# Designing an antibody Fv against a putative quinol monooxygenase

The target is a putative quinol monooxygenase from Paenibacillaceae, possibly one domain of the full protein.

Target sequence: MIIIHADLNVLPDKKEAFLEAVKPLIRASQAEKGCIRYTLMHEVGEEKLIYTFVEEWEDQAALDFHNATDHFITFDKLVPSLTSGKTMKVLTTTDTK

The binder is an antibody Fv, with its heavy and light chains each numbered sequentially.

Starting design: VH: EVQLQQSGPELVKPGASVKISCKASGYGYYVFSINWMKQSPEKSLEWIGEINEYNGKTTDNQKFKAKATLTVDKSSSTAYMQLKSLTSEDSAVYYCARDPFHYWGQGTSVTVSS VL: DIVLTQSPASLAVSLGQRATISCRASESLVLEGIDLLQWYQQKPGQPPKVLIYAGDSLESGVPARFSGSGSGTDFSLNIHPVEEDDIAMYFCQQLLEKPYTFGGGTKLEIK

Predicted complex (target, then binder):
């Protein structure tokens, strides 16, 4: 299983555009066969527009498939114009169950 | 407070190779992609390519495919660009950048002289 | 490759006046209603610094006398009023397609 935390610093004047772009991305990603979890989160009480994608994928093949989808590629092209920065953590579990 | 620290200036002879480093600091565990740019003495900027620090996968500008090789060392959060078969046309300032262009290194000057 | 044509190549402007820099793209830079064009300022001896995102969105900490306008293929960076601190090179960059490409740059000087 692959776990991803992707933090995005959303531009204040782009918040609405960002959240609208995220909705179809989440819906389509959750429908992928290898997707275990695909959610967008925001820390309670955080004043900065930092949003976190929390993703869980069955394996590398599932993640590679996701990265090649039209819904991901389209959203990824928008990120530099909707956000001022992006960071990502990728974790691989050794659990075989 | 992301900072990108590049290796120092290089003065080299034609035909040599150089390896430029770009080390990220101010990060705990978030590392993603490094982009590389060439700025010629006439100030024009060209994108060389990017490397994904997670899997080492590159996307190269075809113009630089034979000139530049991008690598990464995840354990030290350091990206590298090797330039080979240097000519005077490779004399430039080279930059690394992240997210994808929000944070820039200070630049590395490469001078190729006979 | 998407070609960005910047004009003028150099510009001399009196303090307090308006500077206007043009960037023209060989094809539309719009994706999902967003212009994927950025403007940069580069002072001597420094890396480029982002001024404008998405054609017209001002980066945090950048003075309001900088503004971006235009859409699709034709974009402008305006500086009004011009101050001495604005002496720099200015570049546009497209983020729609790889290879990412830059305009040729514009040198701003005070007359």
């Amino acid at each position: 299983m692959i776990i991803i935390h992707a933090d995005l610093n959303v531009l204040p004047d782009k918040k609405e555009a960002f959240l609208e772009a995220v909705k179809p991305l989440i819906r389509a990603s959750q429908a992928e066969k290898g997707c275990i979890r695909y959610t967008l989160m925001h820390e309670v009480g955080e004043e900065k527009l930092i949003y976190t994608f929390v993703e869980e994928w069955e394996d590398q093949a599932a993640l590679d498939f996701h990265n090649a989808t039209d819904h991901f590629i389209t959203f990824d092209k928008l990120v530099p114009s909707l956000t001022s920065g992006k960071t990502m953590k990728v974790l691989t579990t050794t659990d075989t169950k | 407070e992301v900072q990108l620290q590049q290796s120092g200036p290089e003065l080299v002879k034609p035909g040599a190779s150089v390896k430029i480093s770009c080390k990220a600091s101010g990060y705990g565990y978030y590392v993603f992609s490094i982009n590389w740019m060439k700025q010629s003495p006439e100030k024009s900027l060209e994108w060389i390519g990017e490397i994904n620090e997670y899997n080492g996968k590159t996307t190269d500008n075809q113009k630089f495919k034979a000139k530049a090789t991008l690598t990464v060392d995840k354990s030290s959060s350091t990206a590298y660009m090797q330039l080979k078969s240097l000519t005077s046309e490779d004399s430039a300032v080279y930059y690394c950048a992240r997210d994808p262009f929000h944070y820039w290194g200070q630049g590395t000057s490469v001078t190729v002289s006979s | 490759d998407i070609v960005l044509t910047q004009s003028p190549a150099s510009l001399a402007v009196s303090l307090g006046q308006r500077a206007t820099i043009s960037c023209r793209a060989s094809e539309s830079l719009v994706l999902e209603g967003i212009d994927l064009l950025q403007w940069y300022q580069q002072k001597p001896g420094q890396p480029p610094k982002v001024l404008i995102y998405a054609g017209d969105s001002l980066e945090s900490g950048v003075p309001a006398r900088f503004s971006g306008s235009g859409s699709g293929t034709d974009f402008s960076l305006n500086i009004h009023p011009v101050e001495e601190d604005d002496i720099a090179m200015y570049f546009c960059q497209q983020l729609l397609e790889k290879p990412y490409t830059f305009g040729g740059g514009t040198k701003l000087e005070i007359k």

The site on the target spans a helical stretch from Thr74 to Leu82, a strand from Ser84 to Val90, nearby Asp7, and a loop from Leu11 to Lys14. Initially the heavy chain mainly faces the strand, while the light chain covers the helix and loop. All structures and binding outcomes here are computed, and none is measured. Each candidate is built from the running best and compared with it.

## Heavy Pro100Ser

With heavy Pro100Ser, computed binding goes up. The proline, in CDR-H3, rests against target Pro80. Serine keeps that contact, reaches target Ser84 and hydrogen-bonds to the Gly85 backbone, suggesting that a small polar residue suits this exposed main chain. The candidate becomes the running best.

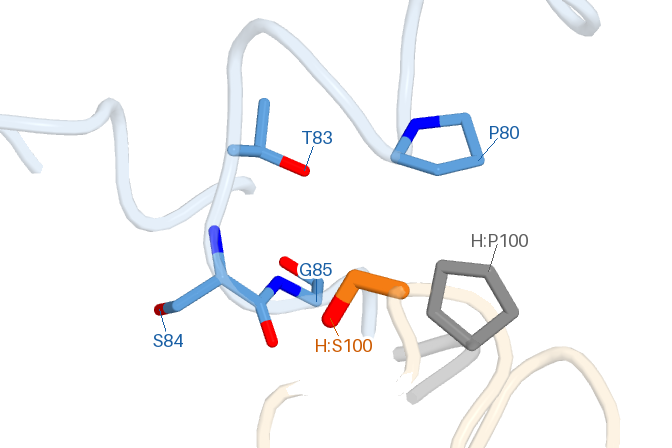
Heavy Pro100Ser near target Pro80, Thr83, Ser84 and Gly85, with the old side chain gray, the new one orange and target residues blue. Only one of the repeated predictions is pictured each time, with dashes for its possible hydrogen bonds; the text follows the consensus of the predictions, so the two can differ.

## Light Leu96Phe

Light Leu96Phe leaves predicted affinity about level. Both side chains only graze target Lys77 from CDR-L3, so the ring appears to add little. Leucine stays.

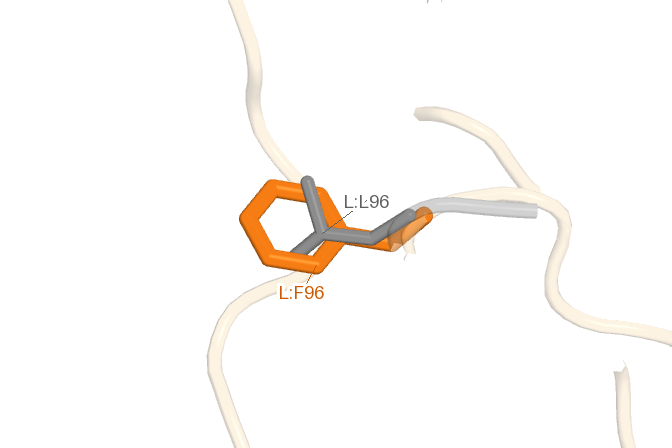
Light Leu96Phe, with no target residue close enough to draw.

## Heavy Tyr103Lys; light Tyr53Phe, Ala54Gly, Ser57Arg

These four swaps rank far worse and are dropped. Beforehand, light Tyr53 hydrogen-bonds to target Asp13, and light Ser57 to Asp13 and Lys14; the other two positions are marginal. Losing both hydroxyls may release the target loop, but the new complex is too uncertain to tell.

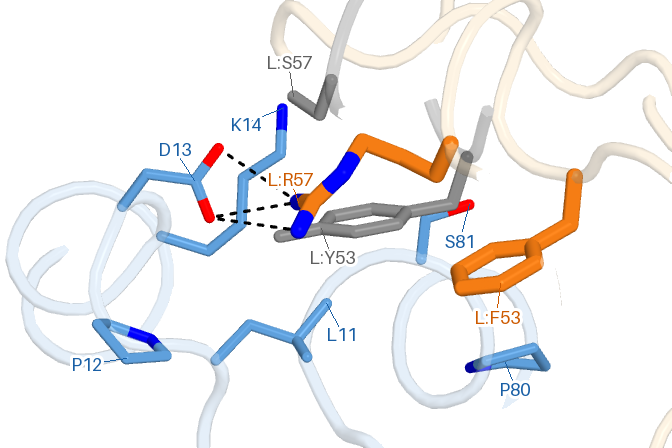
Light Tyr53Phe and Ser57Arg near target Leu11, Asp13 and Lys14.

## Light Leu31Ile, Gly55Ala, Ser57Asn, Tyr100Arg

Predicted affinity falls with this set, so the running best stands. Light Ile31 keeps leucine's contacts with target Lys77 and Leu78, while light positions 55 and 100 have little or no contact. Light Asn57 loses serine's hydrogen bonds to target Asp13 and Lys14, and light Tyr53 shifts its bond to the Asp13 backbone. That disturbed network is a plausible cause.

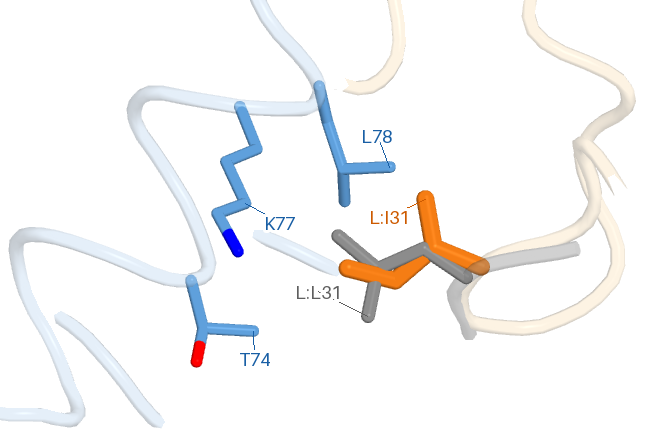
Light Leu31Ile beside target Thr74, Lys77 and Leu78.

## Heavy Tyr30Arg; light Ile34Leu, Glu97Asp

Together these swaps are predicted to boost binding. In CDR-H1, heavy Arg30 keeps tyrosine's contact with target Met88, adds Thr87 and forms a salt bridge with Asp7. Light Asp97 pairs with target Lys77, which glutamate only brushes. Light Leu34 retains target Leu82 but gives up Leu78. The new charge pairs probably help, though neither is tested alone. All three swaps carry forward.

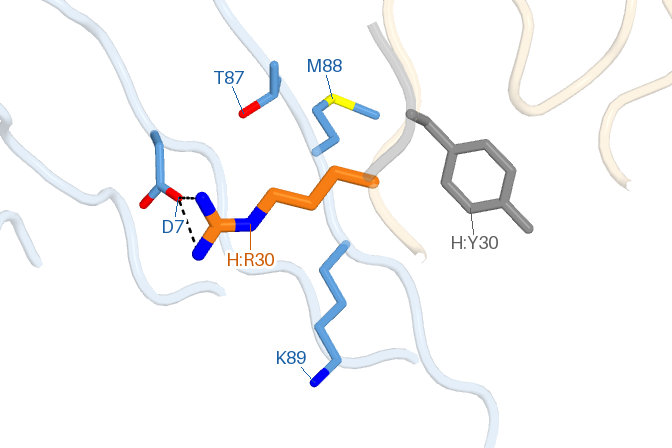
Heavy Tyr30Arg beside target Asp7, Thr87 and Met88.

## Heavy Arg30Glu, Arg98Gln, Ser100Met; light Tyr53Val

Computed binding goes down, and the set is discarded. Heavy Glu30 loses the bridge to target Asp7, now a like charge. Heavy Gln98 and Met100 give up hydrogen bonds to the target backbone at Lys86 and Thr83 respectively, and light Val53 loses the bond to target Asp13. Methionine's broader contact and a new salt bridge from light Asp56 to target Lys14 apparently cannot compensate.

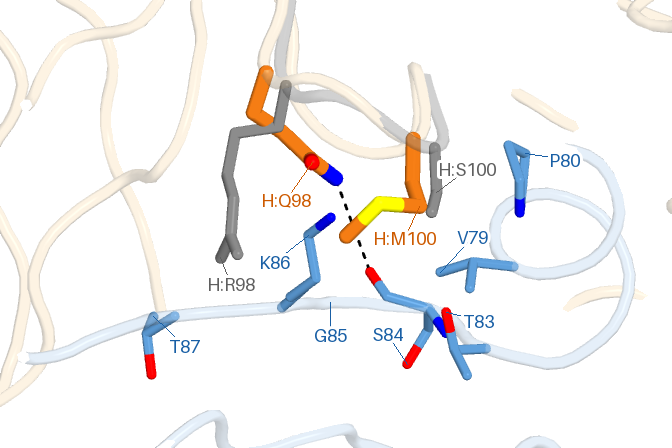
Heavy Ser100Met and Arg98Gln near target Val79, Pro80, Gly85 and Lys86.

## Heavy Phe32Leu

Alone, heavy Phe32Leu is predicted to be damaging. Leucine trades contact with target Thr87 for Met88 and a backbone hydrogen bond with Lys86. The cost may lie with its neighbours: heavy Tyr27 and Arg30 both leave target Thr87, and the Asp7 salt bridge breaks. The running best is unchanged.

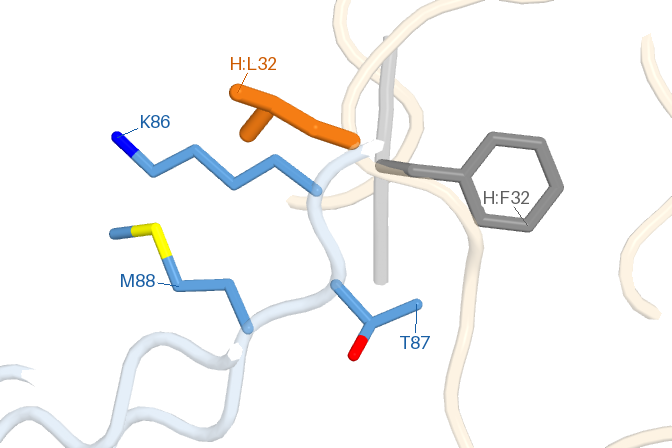
Heavy Phe32Leu beside target Lys86, Thr87 and Met88.

## Heavy Phe32Tyr

Heavy Phe32Tyr ranks about the same and is not adopted. Tyrosine makes the same new contacts as leucine, and the bridge to target Asp7 again breaks, so that loss alone cannot explain leucine's result. Here heavy Tyr27 stays on target Thr87, and heavy Arg30 replaces heavy Val31 in bonding to the target Met88 backbone.

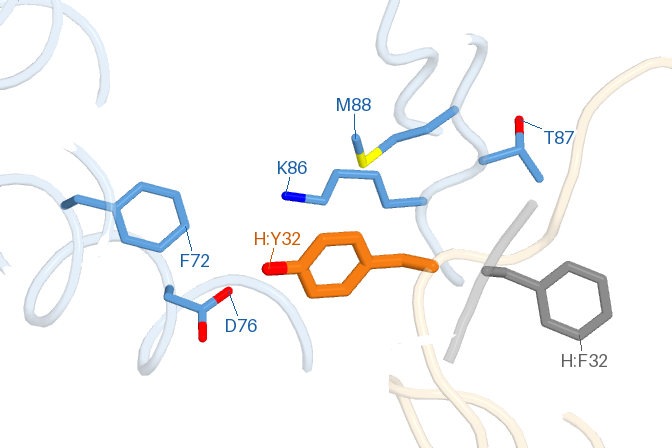
Heavy Phe32Tyr near target Lys86, Thr87 and Met88.

## Light Leu34Tyr

Predicted affinity falls sharply with light Leu34Tyr, so leucine stays. This CDR-L1 leucine lies against target Leu82. A bulky ring with a polar tip may fit that hydrophobic spot poorly, although no reliable structure emerges to confirm it.

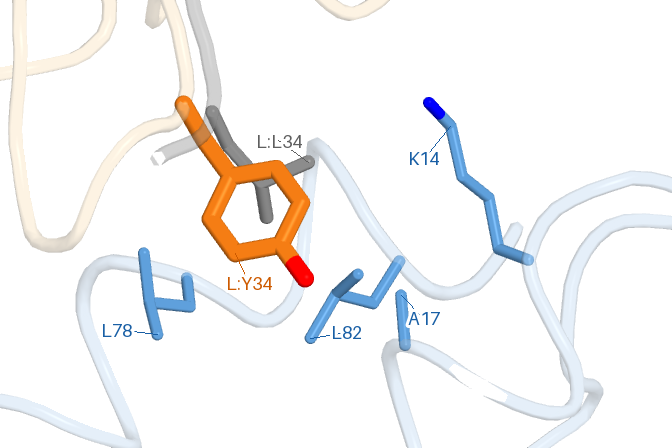
Light Leu34Tyr near target Lys14, Ala17, Leu78 and Leu82.

## Heavy Arg30Asn, Phe32Leu, Ser100Asn

This trio is predicted to diminish binding greatly and is rejected. Heavy Asn30 loses all of arginine's steady contacts, heavy Leu32 shifts from target Thr87 to Lys86, and heavy Asn100 retains only target Pro80. Heavy Arg98 also loses its bond to the target backbone, suggesting a general loosening along the strand.

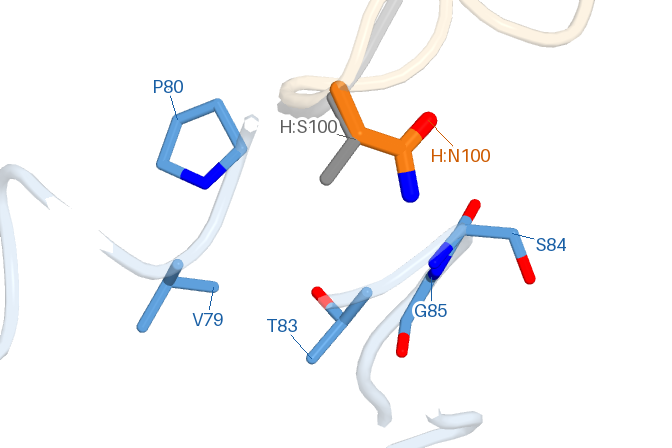
Heavy Ser100Asn near target Pro80, Thr83 and Ser84.

## Heavy His102Ser; light Glu32Trp, Tyr53Phe, Leu95Ser

The combination ranks far worse and is set aside. In the running best, heavy His102 touches target Leu11 and Ser84, light Glu32 meets target Thr74 and Leu78, light Tyr53 bonds to target Asp13, and light Leu95 skims the helix. The altered Fv cannot be placed reliably, leaving the cause unresolved.

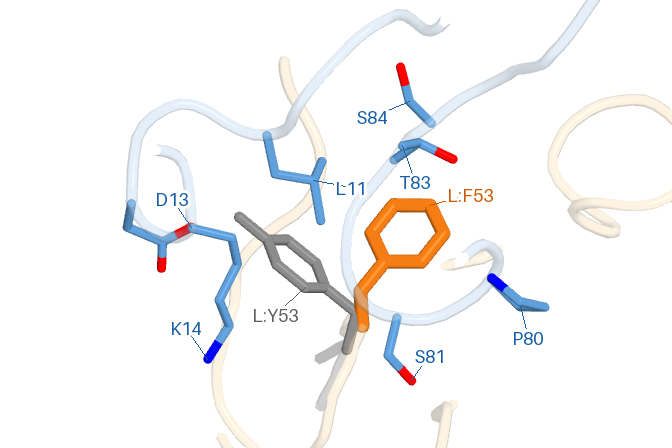
Light Tyr53Phe near target Leu11, Asp13 and Lys14.

## Heavy Arg30Gln, Arg98Glu, His102Gln; light Ser57Tyr

Computed binding goes down steeply, and nothing is kept. Replacing the heavy arginines removes the salt bridge to target Asp7 and a hydrogen bond to the Lys86 backbone. Light Tyr57 lies along the target loop without serine's hydrogen bonds. Heavy Gln30 and Gln102 find bonds to the target backbone at Met88 and Ser84, seemingly too little in return.

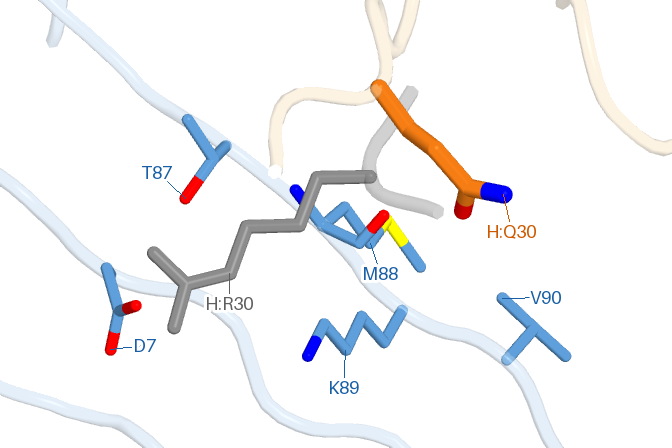
Heavy Arg30Gln beside target Asp7, Thr87 and Met88.

## Heavy Arg98Tyr, Ser100His; light Asp97Tyr

These swaps are predicted to be severely damaging and go no further. They put rings in place of two CDR-H3 residues that bond to the target backbone, and of the acid paired with target Lys77. Crowding and lost charge pairing are possible reasons, but the new arrangement is uncertain.

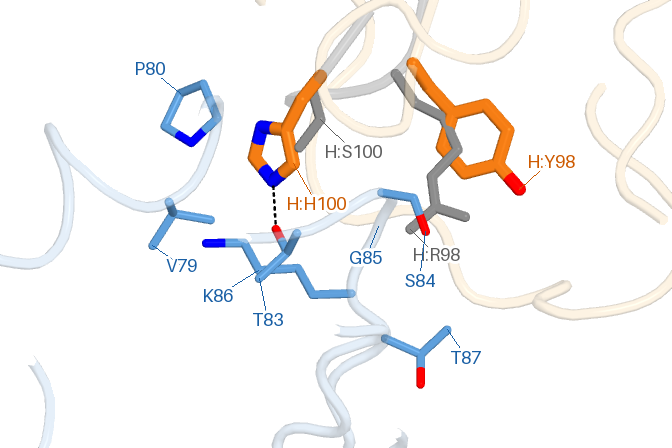
Heavy Ser100His and Arg98Tyr near target Pro80, Thr83, Gly85 and Lys86.

## Heavy Tyr29Gly, Phe32Leu, His102Tyr; light Glu59Tyr

Predicted affinity rises, making this candidate the running best. Heavy Tyr102 keeps histidine's contacts with target Leu11 and Ser84 and adds a hydrogen bond to the Pro80 backbone. Light Tyr59 settles against target Leu11, which glutamate hardly reaches. Heavy Gly29 has no steady contact, and heavy Leu32 only brushes the strand. Better coverage of hydrophobic Leu11 may explain the gain. Heavy Phe32Leu, unfavourable alone, is either outweighed or behaves differently here.

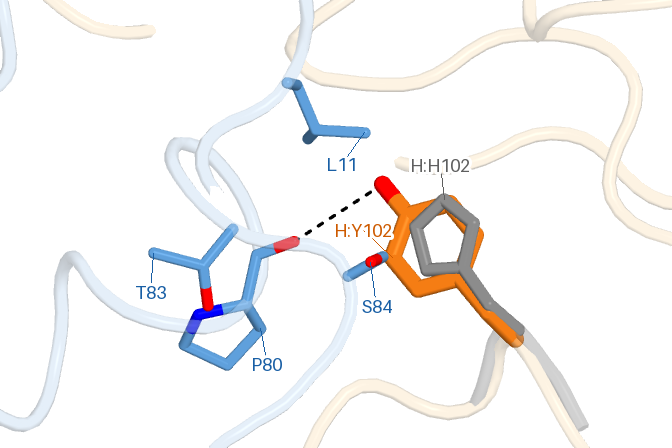
Heavy His102Tyr beside target Leu11, Pro80, Thr83 and Ser84.

## Light Glu32Lys

Light Glu32Lys is predicted to be tolerated, without a gain. Lysine keeps the contact with target Leu78 and adds Thr74. Neither residue forms a salt bridge, which may explain the indifference to charge. Glutamate remains.

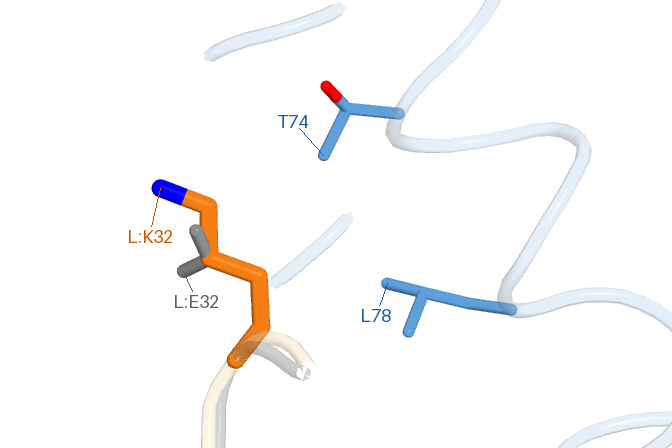
Light Glu32Lys beside target Thr74 and Leu78.

## Heavy Tyr103Leu; light Leu36Ile, Tyr53Glu

A large fall in computed binding rules this set out. Light Glu53 keeps target Leu11 but loses Lys14 and Asp13, whose negative charge may repel it. Light Ile36 makes looser contact with target Lys77, and heavy Leu103 loses a faint contact with target Ser84. Heavy Asp99 also releases the target Lys86 backbone.

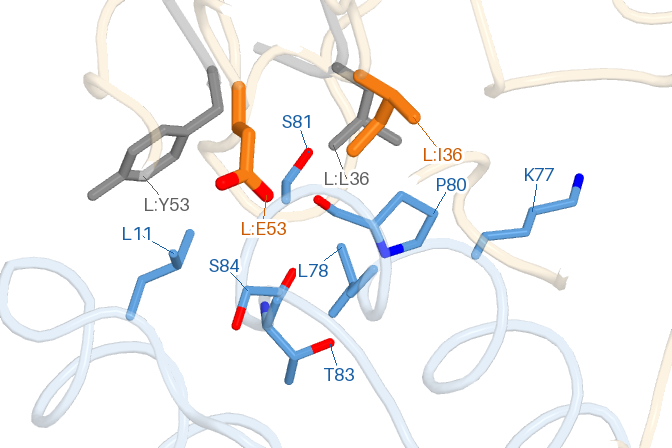
Light Tyr53Glu and Leu36Ile near target Leu11, Lys77 and Ser81.

## Heavy Arg30Asn; light Glu32Gln, Leu34Phe, Leu36Pro

This candidate ranks far worse and is dropped. Heavy Asn30 still bonds to target Thr87 but lacks the Asp7 bridge. Light Gln32 keeps target Leu78, and light Phe34 adds target Ala17 and Leu78. Light Pro36 loses target Lys77 and may distort CDR-L1.

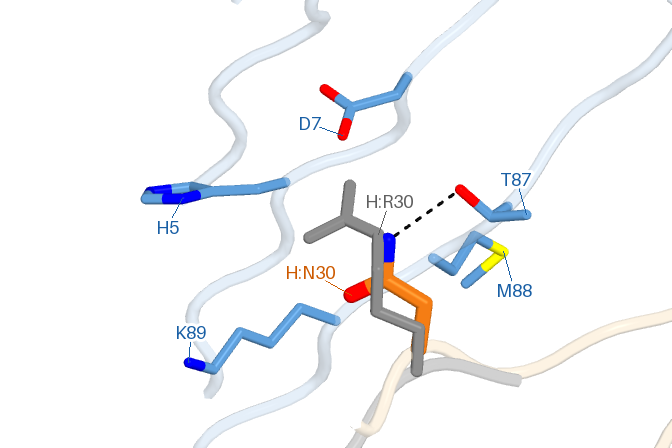
Heavy Arg30Asn near target Asp7, Thr87 and Met88.

## Light Asp35Asn

Computed binding holds about steady with light Asp35Asn. Either residue only skims target Ser81, so the charge seems to matter little. Aspartate stays.

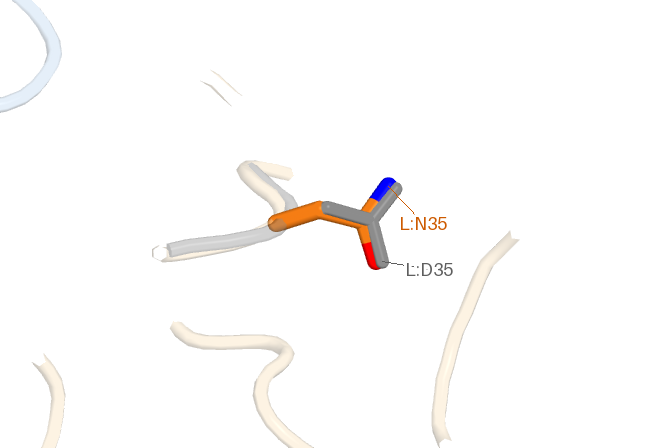
Light Asp35Asn, with no target residue near enough to show.

## What the predictions favor

The overall best design carries heavy Tyr29Gly, Tyr30Arg, Phe32Leu, Pro100Ser and His102Tyr, with light Ile34Leu, Glu59Tyr and Glu97Asp. It ranks far better than the start, and its interface is predicted with confidence.

Final design: VH: EVQLQQSGPELVKPGASVKISCKASGYGGRVLSINWMKQSPEKSLEWIGEINEYNGKTTDNQKFKAKATLTVDKSSSTAYMQLKSLTSEDSAVYYCARDSFYYWGQGTSVTVSS VL: DIVLTQSPASLAVSLGQRATISCRASESLVLEGLDLLQWYQQKPGQPPKVLIYAGDSLYSGVPARFSGSGSGTDFSLNIHPVEEDDIAMYFCQQLLDKPYTFGGGTKLEIK

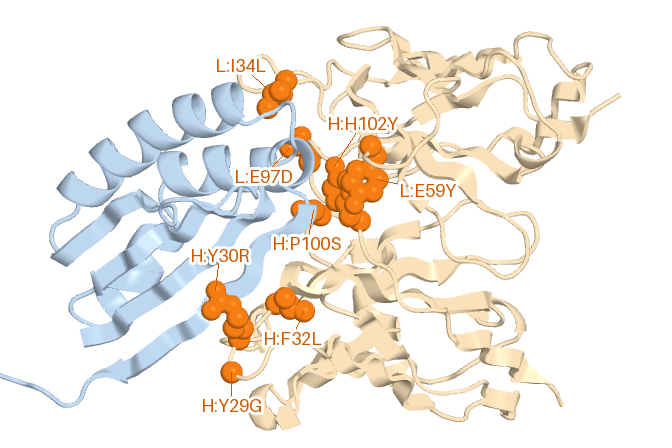
The final complex, with the target pale blue, the binder pale orange and side chains that differ from the start as orange spheres.

Along the target strand, the predictions favor hydrogen bonds to the backbone: heavy Val31 to Met88, and heavy Arg98 and Asp99 to Lys86, with a small serine nearby at heavy 100. They also favor complementary charges, with heavy Arg30 facing target Asp7 and light Asp97 facing target Lys77.

On the target helix, the preferred design places leucines at light 31, 34 and 36. At the loop, tyrosines at heavy 102 and light 53 and 59 surround target Leu11, while hydroxyl-bearing light Tyr53 and Ser57 bond to target Asp13. Most of these preferences are inferred from grouped swaps.

The predictions argue against tyrosine at light 34, and against combinations that remove the heavy 30 or 98 arginines, enlarge heavy 100, or replace light Tyr53 or Ser57. Heavy 32 calls for testing in context, while light 32, 35 and 96 appear to leave room for variation.